The binder covers a surface of a bacterial nucleotidyltransferase domain-containing protein where helices flank a stretch of strands, mixing exposed nonpolar side chains with charged ones. All structures and outcomes here are computed, not measured.

Target sequence: MISRITNGTISNHIAGLCQSIVDKFRPHKVILFGSYAYGTPAPDSDIDLLVVMPYAGKEMEKMVEVRRLLDSSMPVDVLVKTPHQIEEQIGLGDLFINEVLEKGKVLYEAGDS

Starting binder, a 70-residue minibinder: PRTIREEIREALRERNFKVFRSYLKTIGIEAGMALIRIRRGRNPEEAERKLEELREIYREAIEELRRELR

Structure prediction before any mutation:
């Protein structure tokens, strides 16, 4: 059984998810990680996104808020971290966060224009 | 605001097991980060409280899954 979904179709879907996040939350950065960024995705693979932005309130509720914005027929994993939390985890030598930052694909980064 | 517990219950009620597993994956990743903070002594009391909360959510999710499969 061969999936009819092409890389272009999946890339468009991922880009759409990213645009939804950017439009609503104006994050500092959105990074794709996991199998769609540097692995071998299977048809049932999750789309893994790291959203870097300041937020108020409880982290898990913010993550749920971001995730519910994404009406996706595919499973989507969302991590939400502040820039300070990212710097802290780097300083602690967290292998997961360092891998995401080193190998992940930056889908959006707030810049000067 | 919607809590992660409410999301997990909704996913199970709808038999959306992909979403259910995805939330458990997120909990695992967050637990791993909390463990690193604990081992390094960085705000360990807060990290320990977060880890215990995540473990409780996971335990409750597994028990709810078992009830749904019976």
């Amino acid at each position: 059984m061969i999936s009819r979904i092409t890389n272009g179709t999946i890339s468009n879907h991922i880009a759409g998810l990213c645009q939804s996040i950017v439009d609503k939350f104006r994050p500092h950065k959105v990074i794709l990680f996991g199998s769609y960024a540097y692995g071998t995705p299977a048809p049932d693979s999750d789309i893994d996104l790291l959203v870097v932005m300041p937020y108020a309130g409880k982290e898990m509720e913010k993550m749920v808020e971001v995730r519910r914005l994404l009406d996706s027929s595919m499973p989507v994993d969302v991590l939400v971290k502040t820039p300070h939390q990212i710097e802290e985890q780097i300083g602690l030598g967290d292998l997961f966060i360092n891998e995401v930052l080193e190998k992940g694909k930056v889908l959006y980064e707030a810049g000067d224009s | 605001p919607r809590t992660i517990r409410e999301e997990i219950r909704e996913a199970l009620r709808e038999r959306n097991f992909k979403v259910f597993r995805s939330y458990l994956k997120t909990i695992g990743i967050e637990a791993g980060m909390a463990l690193i903070r604990i081992r390094r002594g960085r705000n360990p009391e807060e990290a320990e409280r977060k880890l215990e909360e995540l473990r409780e959510i996971y335990r409750e999710a597994i028990e709810e899954l078992r009830r749904e499969l019976r």

The binder's first helix lies against the target's M60, M63, V64 and R68, while its second runs from P75, past D77, L79 and K81, to F96 and L92. Each candidate makes one replacement in the baseline, the best design so far.

## Candidate 1: position 23

The modeled complex suggests that Y to Q at position 23 greatly loosens binding. In the baseline, this second-helix tyrosine rests against the target's M63 and R67. With glutamine, no reliable binding mode emerges, perhaps because a smaller polar side chain cannot cover the same surface.

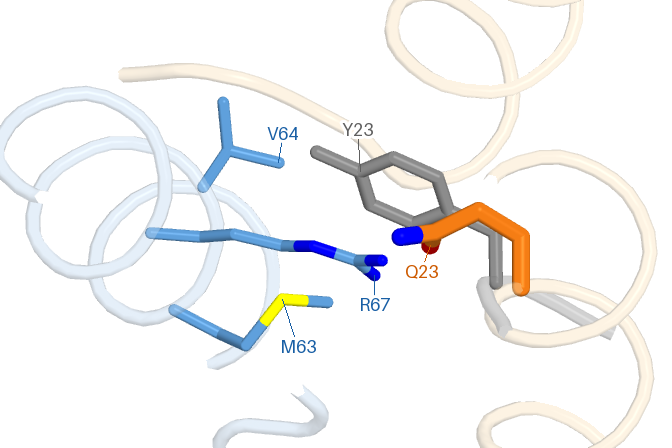
Y to Q at position 23, overlaid on the earlier pose, with the old side chain gray, the new one orange and target residues M63, V64 and R67 blue. These views use one predicted model apiece and draw its polar contacts as dashes; the description keeps to bonds found in a majority of the models.

## Candidate 2: position 2

Set against the baseline, R to K at position 2 gives far inferior predicted binding. The arginine, in the binder's opening loop, lies against the target's R68 despite their shared charge. The lysine variant cannot be placed with confidence. Flat guanidinium groups can stack, which lysine cannot imitate, but that explanation is tentative.

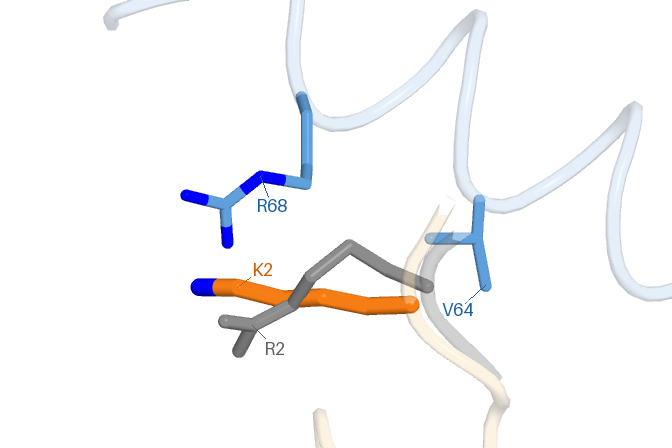
R to K at position 2, overlaid on the earlier pose, with target V64 and R68.

## Candidate 3: position 22

With S to R at position 22, the modeled complex weakens sharply. The second-helix serine hydrogen-bonds to the target's R67 and D77, whereas arginine leaves the binder's placement uncertain. The site may be too tight for a long side chain.

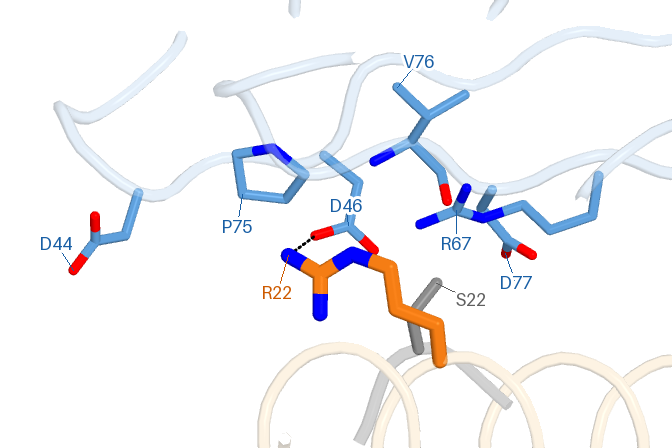
S to R at position 22, with target D44, D46, R67, P75, V76 and D77.

## Candidate 4: position 22

In the calculation, S to E at position 22 appears to compromise binding severely. Again, no dependable arrangement replaces the serine's bonds to target R67 and D77. Since both charges fare badly, the site probably favors a small, neutral side chain.

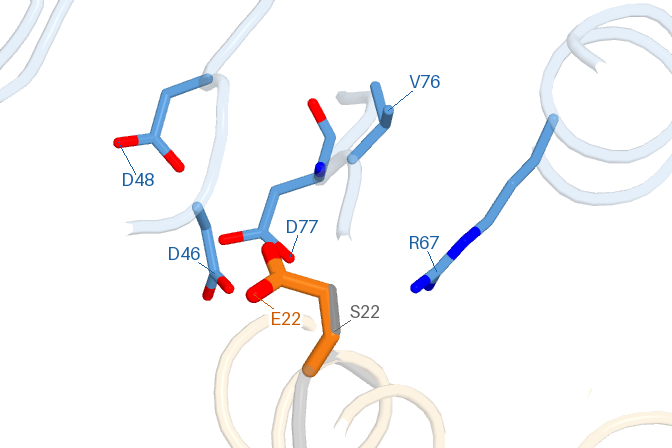
S to E at position 22, overlaid on the earlier pose, with target D46, D48, R67, V76 and D77.

## Candidate 5: position 7

Judged against the baseline, E to D at position 7 gives a much looser predicted hold. The first-helix glutamate forms a salt bridge with the target's R68 and lies against both V64 and R68. The shorter aspartate keeps the bridge but loses the packing, suggesting that charge alone is not enough.

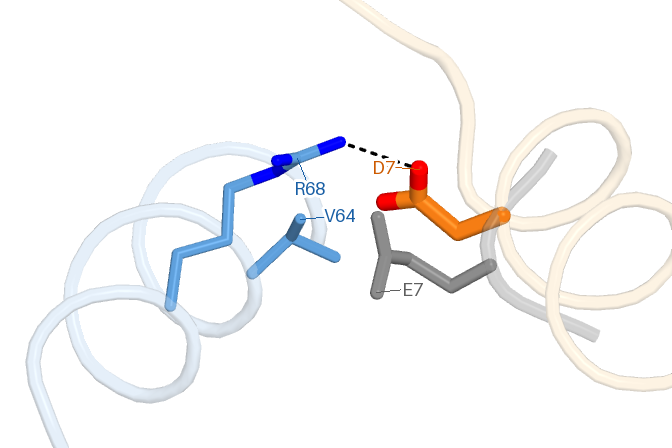
E to D at position 7, with target V64 and R68.

## Candidate 6: position 42

The model suggests that R to Y at position 42 tightens binding. The arginine, in the loop after the second helix, touches only the target's L92. Tyrosine keeps that contact, and also lies against and hydrogen-bonds to E88, as a ring tipped with a hydroxyl can. Elsewhere, binder T26 gains a hydrogen bond to target R67, and binder R37 to target Q89. Y42 enters the baseline.

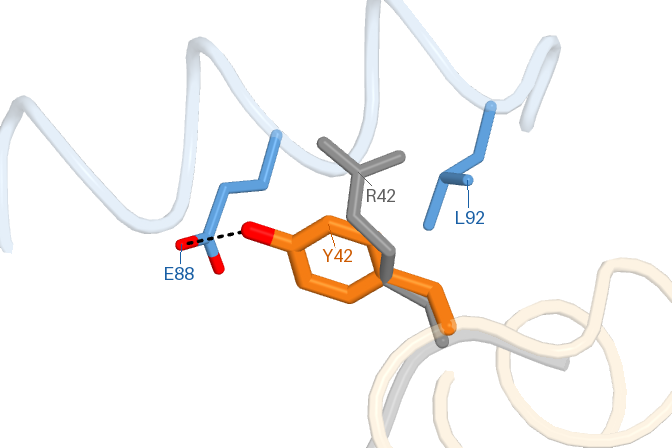
R to Y at position 42, with target E88 and L92.

## Candidate 7: position 19

The variant with V to K at position 19 is about equal to the baseline in predicted binding. The second-helix valine has no lasting target contact. Lysine brings its positive charge near the target's R68, while binder I36 gains contact with target D94. V19 stays.

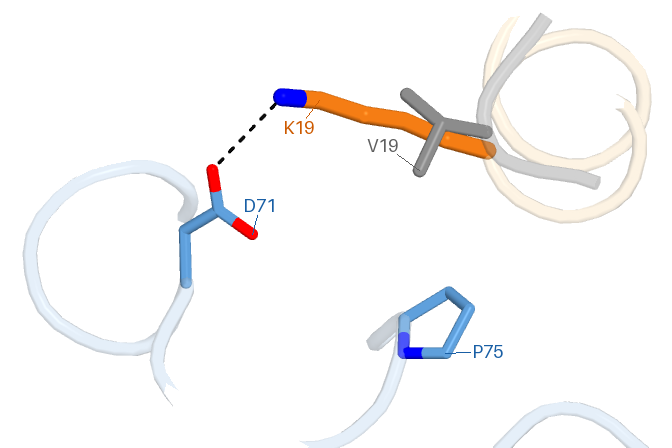
V to K at position 19, with target D71 and P75.

## Candidate 8: position 40

Owing to R to S at position 40, the computed complex weakens greatly. At the end of the second helix, arginine lies against the target's L92 and hydrogen-bonds to its backbone. Serine is probably too short for either role, and the variant has no trustworthy docked position.

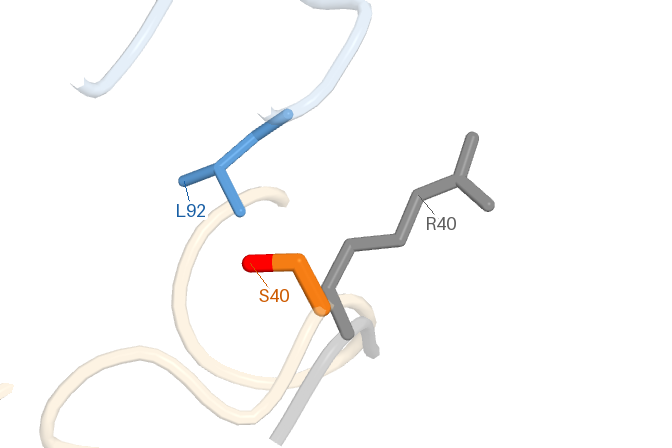
R to S at position 40, overlaid on the earlier pose, with target L92.

## Candidate 9: position 26

In the model, T to V at position 26 appears to boost binding. The second-helix threonine hydrogen-bonds to the target's R67. Valine, similar in shape but with a methyl for the hydroxyl, settles against D77 and L79 instead. Binder I36 gains contact with target D94, and binder S22 loses its bond to R67. Nonpolar packing seems to be worth more here than the lost hydrogen bonds. V26 joins Y42 in the baseline.

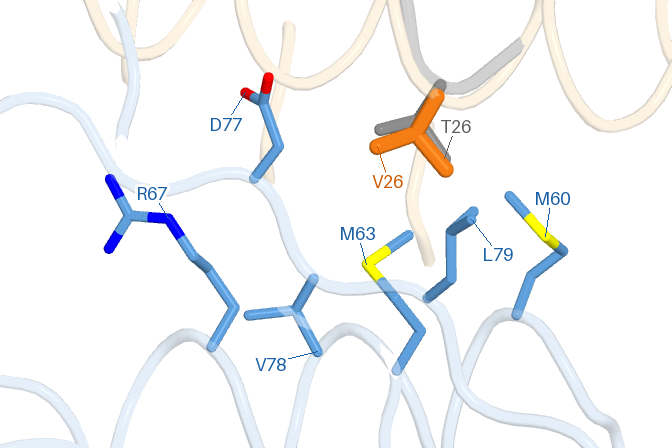
T to V at position 26, with target M60, M63, R67, D77, V78 and L79.

## Candidate 10: position 42

With Y to R at position 42, the predicted hold is neither clearly firmer nor looser. The restored arginine makes none of tyrosine's contacts with target E88 and L92, and binder R37 loses its salt bridge to E88 and hydrogen bond to Q89. These losses do not explain the tie. Tyrosine's earlier advantage may matter less once V26 is present, but Y42 stays.

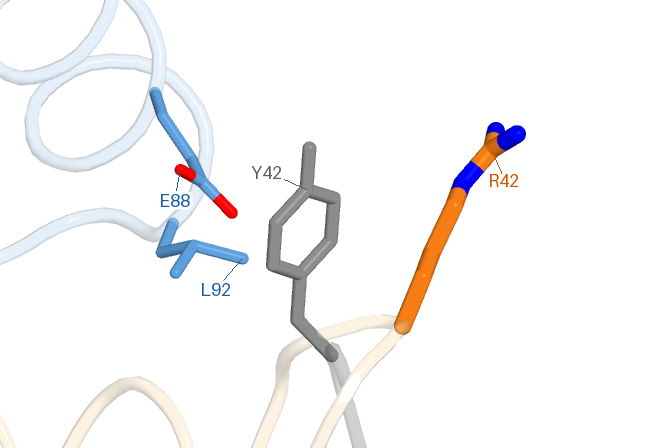
Y to R at position 42, with target E88 and L92.

## Candidate 11: position 23

Modeling suggests that Y to R at position 23 loosens binding drastically. The tyrosine now covers the target's M63, V64 and R67, whereas arginine yields no credible placement. Taken with the glutamine result, this points to a need for the ring's broad face, and a positive charge beside R67 may add to the cost.

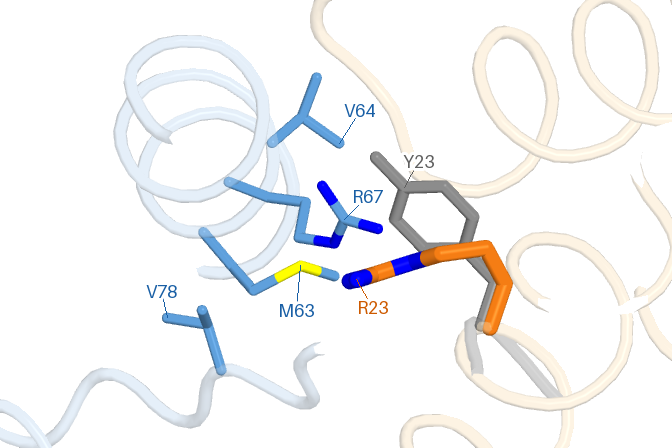
Y to R at position 23, overlaid on the earlier pose, with target M63, V64, R67 and V78.

## Candidate 12: position 7

Compared with the baseline, E to F at position 7 has inferior predicted binding. Phenylalanine keeps the packing against target V64 and R68 but cannot form the salt bridge. Binder P1, R2 and Y23 also lose their contacts with target E61, R68 and R67, respectively. Aspartate keeps only the bridge and phenylalanine only the packing, so glutamate probably suits this site by supplying both.

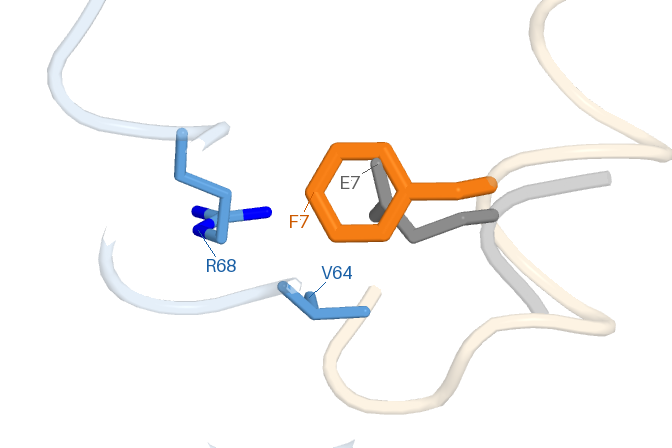
E to F at position 7, with target V64 and R68.

## Candidate 13: position 61

After A to G at position 61, the modeled complex stays about as strong as before. Neither side chain engages the target from this spot in the binder's third helix, which likely explains the tie. The alanine stays.

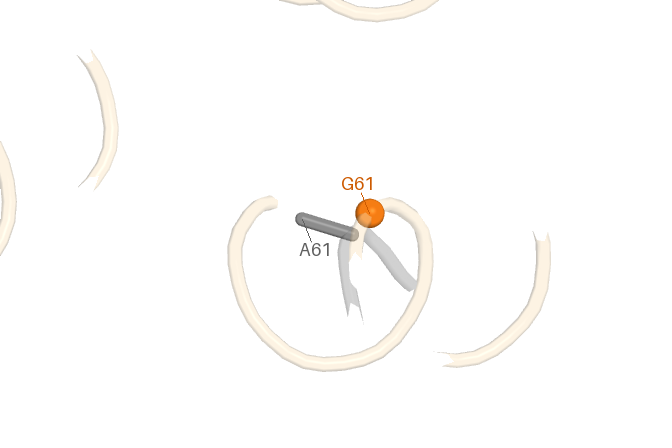
A to G at position 61, with no target residue close enough to draw.

## Candidate 14: position 30

In the prediction, E to N at position 30 appears neutral. The second-helix glutamate forms a salt bridge with the target's K81 but sits near the like-charged E59. Asparagine hydrogen-bonds to K81, touches M60 and removes that repulsion, plausibly an even trade. Binder I4, V26 and L54 gain contacts with target V64, M63 and M60, respectively, while binder P1 leaves target E61. E30 stays.

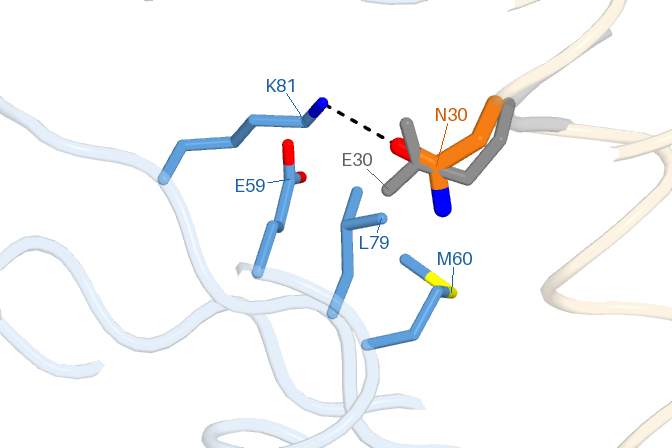
E to N at position 30, with target E59, M60, L79 and K81.

## Candidate 15: position 48

Against the baseline, E to R at position 48 leaves the computed hold about the same. This third-helix position has no persistent target contact with either residue, so the charge reversal probably has little to act on. It is not carried forward.

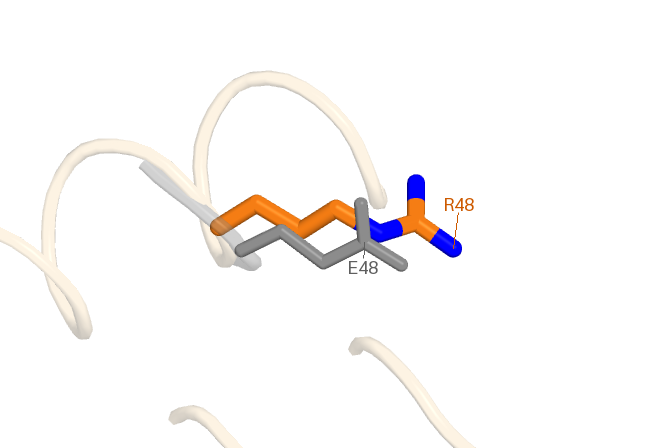
E to R at position 48, with no target residue close enough to draw.

## Candidate 16: position 1

The modeled complex suggests that P to H at position 1 hardly changes binding. The terminal proline rests on the target's E61, which histidine only grazes, and binder I36 loses contact with target D94. Neither contact seems essential, and P1 stays.

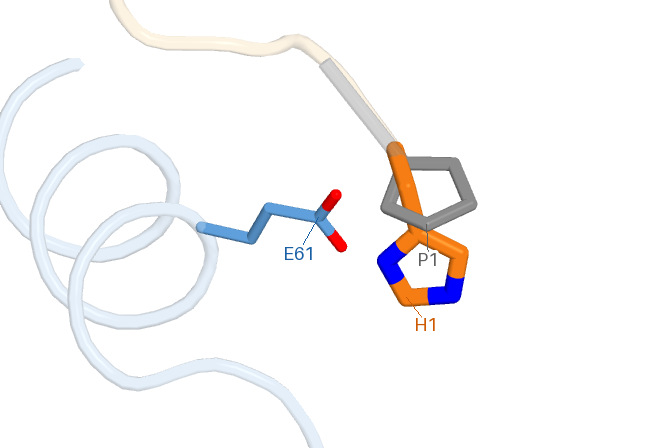
P to H at position 1, with target E61.

## Candidate 17: position 1

The variant with P to K at position 1 is practically indistinguishable from the baseline in predicted binding. Like proline, lysine lies against target E61, and it forms no salt bridge despite its opposite charge. Binder I36 again leaves target D94. The chain end seems tolerant, and the baseline is unchanged.

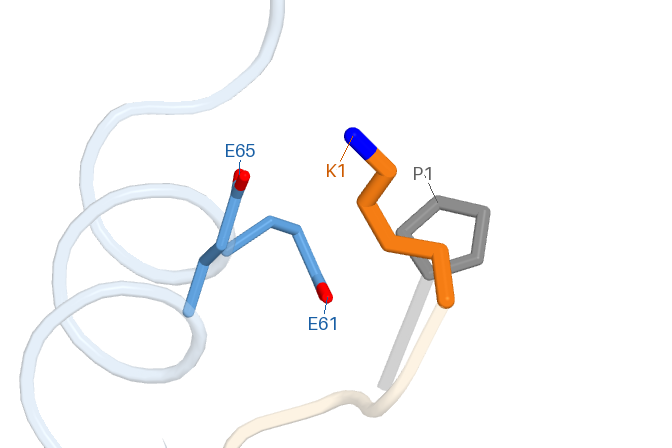
P to K at position 1, with target E61 and E65.

## Candidate 18: position 33

Owing to M to I at position 33, the predicted complex weakens. The second-helix methionine reaches the target's K81 and F96, while isoleucine touches Q89 instead. A shorter, branched side chain probably cannot follow methionine's flexible path to the aromatic ring.

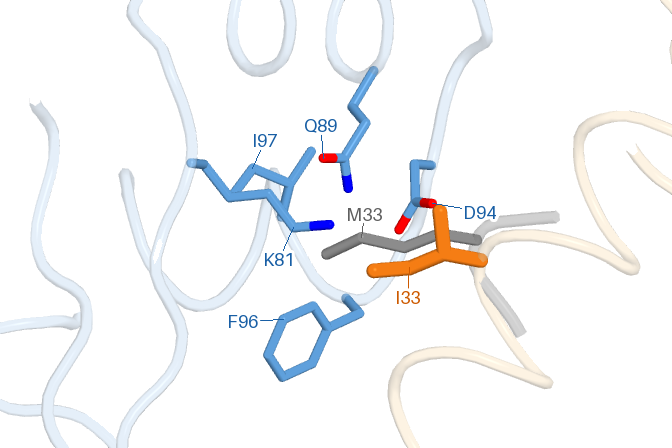
M to I at position 33, with target K81, Q89, D94, F96 and I97.

## Candidate 19: position 30

In the calculation, E to K at position 30 appears to compromise binding heavily. Glutamate pairs with the target's K81, whereas the lysine variant finds no convincing fit. Since neutral asparagine is tolerated, the likely problem is a long, positive side chain beside K81, even with the acidic E59 nearby.

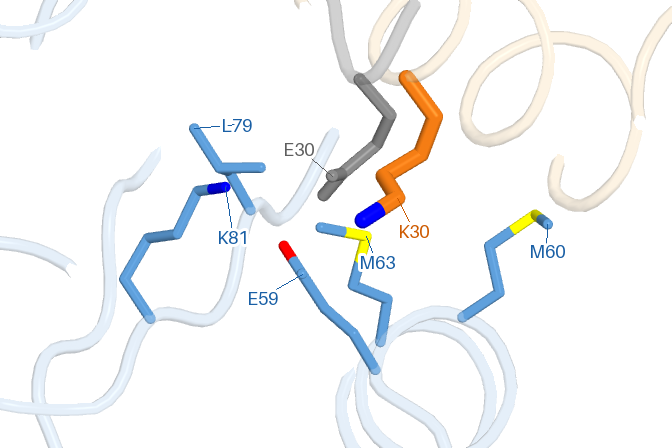
E to K at position 30, with target E59, M60, M63, L79 and K81.

## What the predictions favor

The best design is candidate 9, which carries R to Y at position 42 and T to V at position 26. Its predicted binding is far better than that of the starting design, and its interface is modeled with confidence.

Final binder: PRTIREEIREALRERNFKVFRSYLKVIGIEAGMALIRIRRGYNPEEAERKLEELREIYREAIEELRRELR

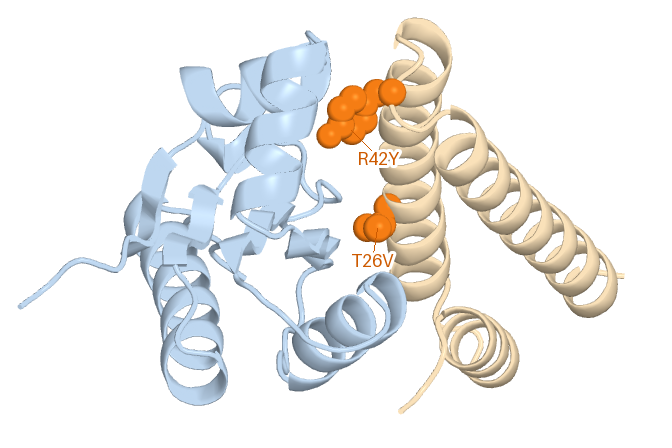
The whole final complex, with the target pale blue, the binder pale orange and the side chains that differ from the start as orange spheres.

The predictions favor a binder whose second helix carries most of the interface. It does best with a small polar residue at 22, bonding to target D77 and the V76 backbone, and an aromatic ring at 23 over M63, V64 and R67. It also favors a compact nonpolar residue at 26 against L79, an acid or neutral amide at 30 facing K81, a flexible hydrophobic chain at 33 reaching F96, and arginine at 40 against L92. Tyrosine at 42 adds contact with target E88, though its benefit depends on context.

Near the start of the binder, the target's R68 is best met by arginine at 2 and by glutamate at 7, which offers both reach and charge. Binder positions 1, 19, 48 and 61 tolerate the replacements tried. The binder's I4, E10, K25, I29, R37 and K50 are among the residues that contact the target but remain untested.

The predictions argue against long charged residues at 22, losing the ring at 23, lysine at 2 or 30, isoleucine at 33, a short side chain at 40, and giving up either the length or the charge of glutamate at 7.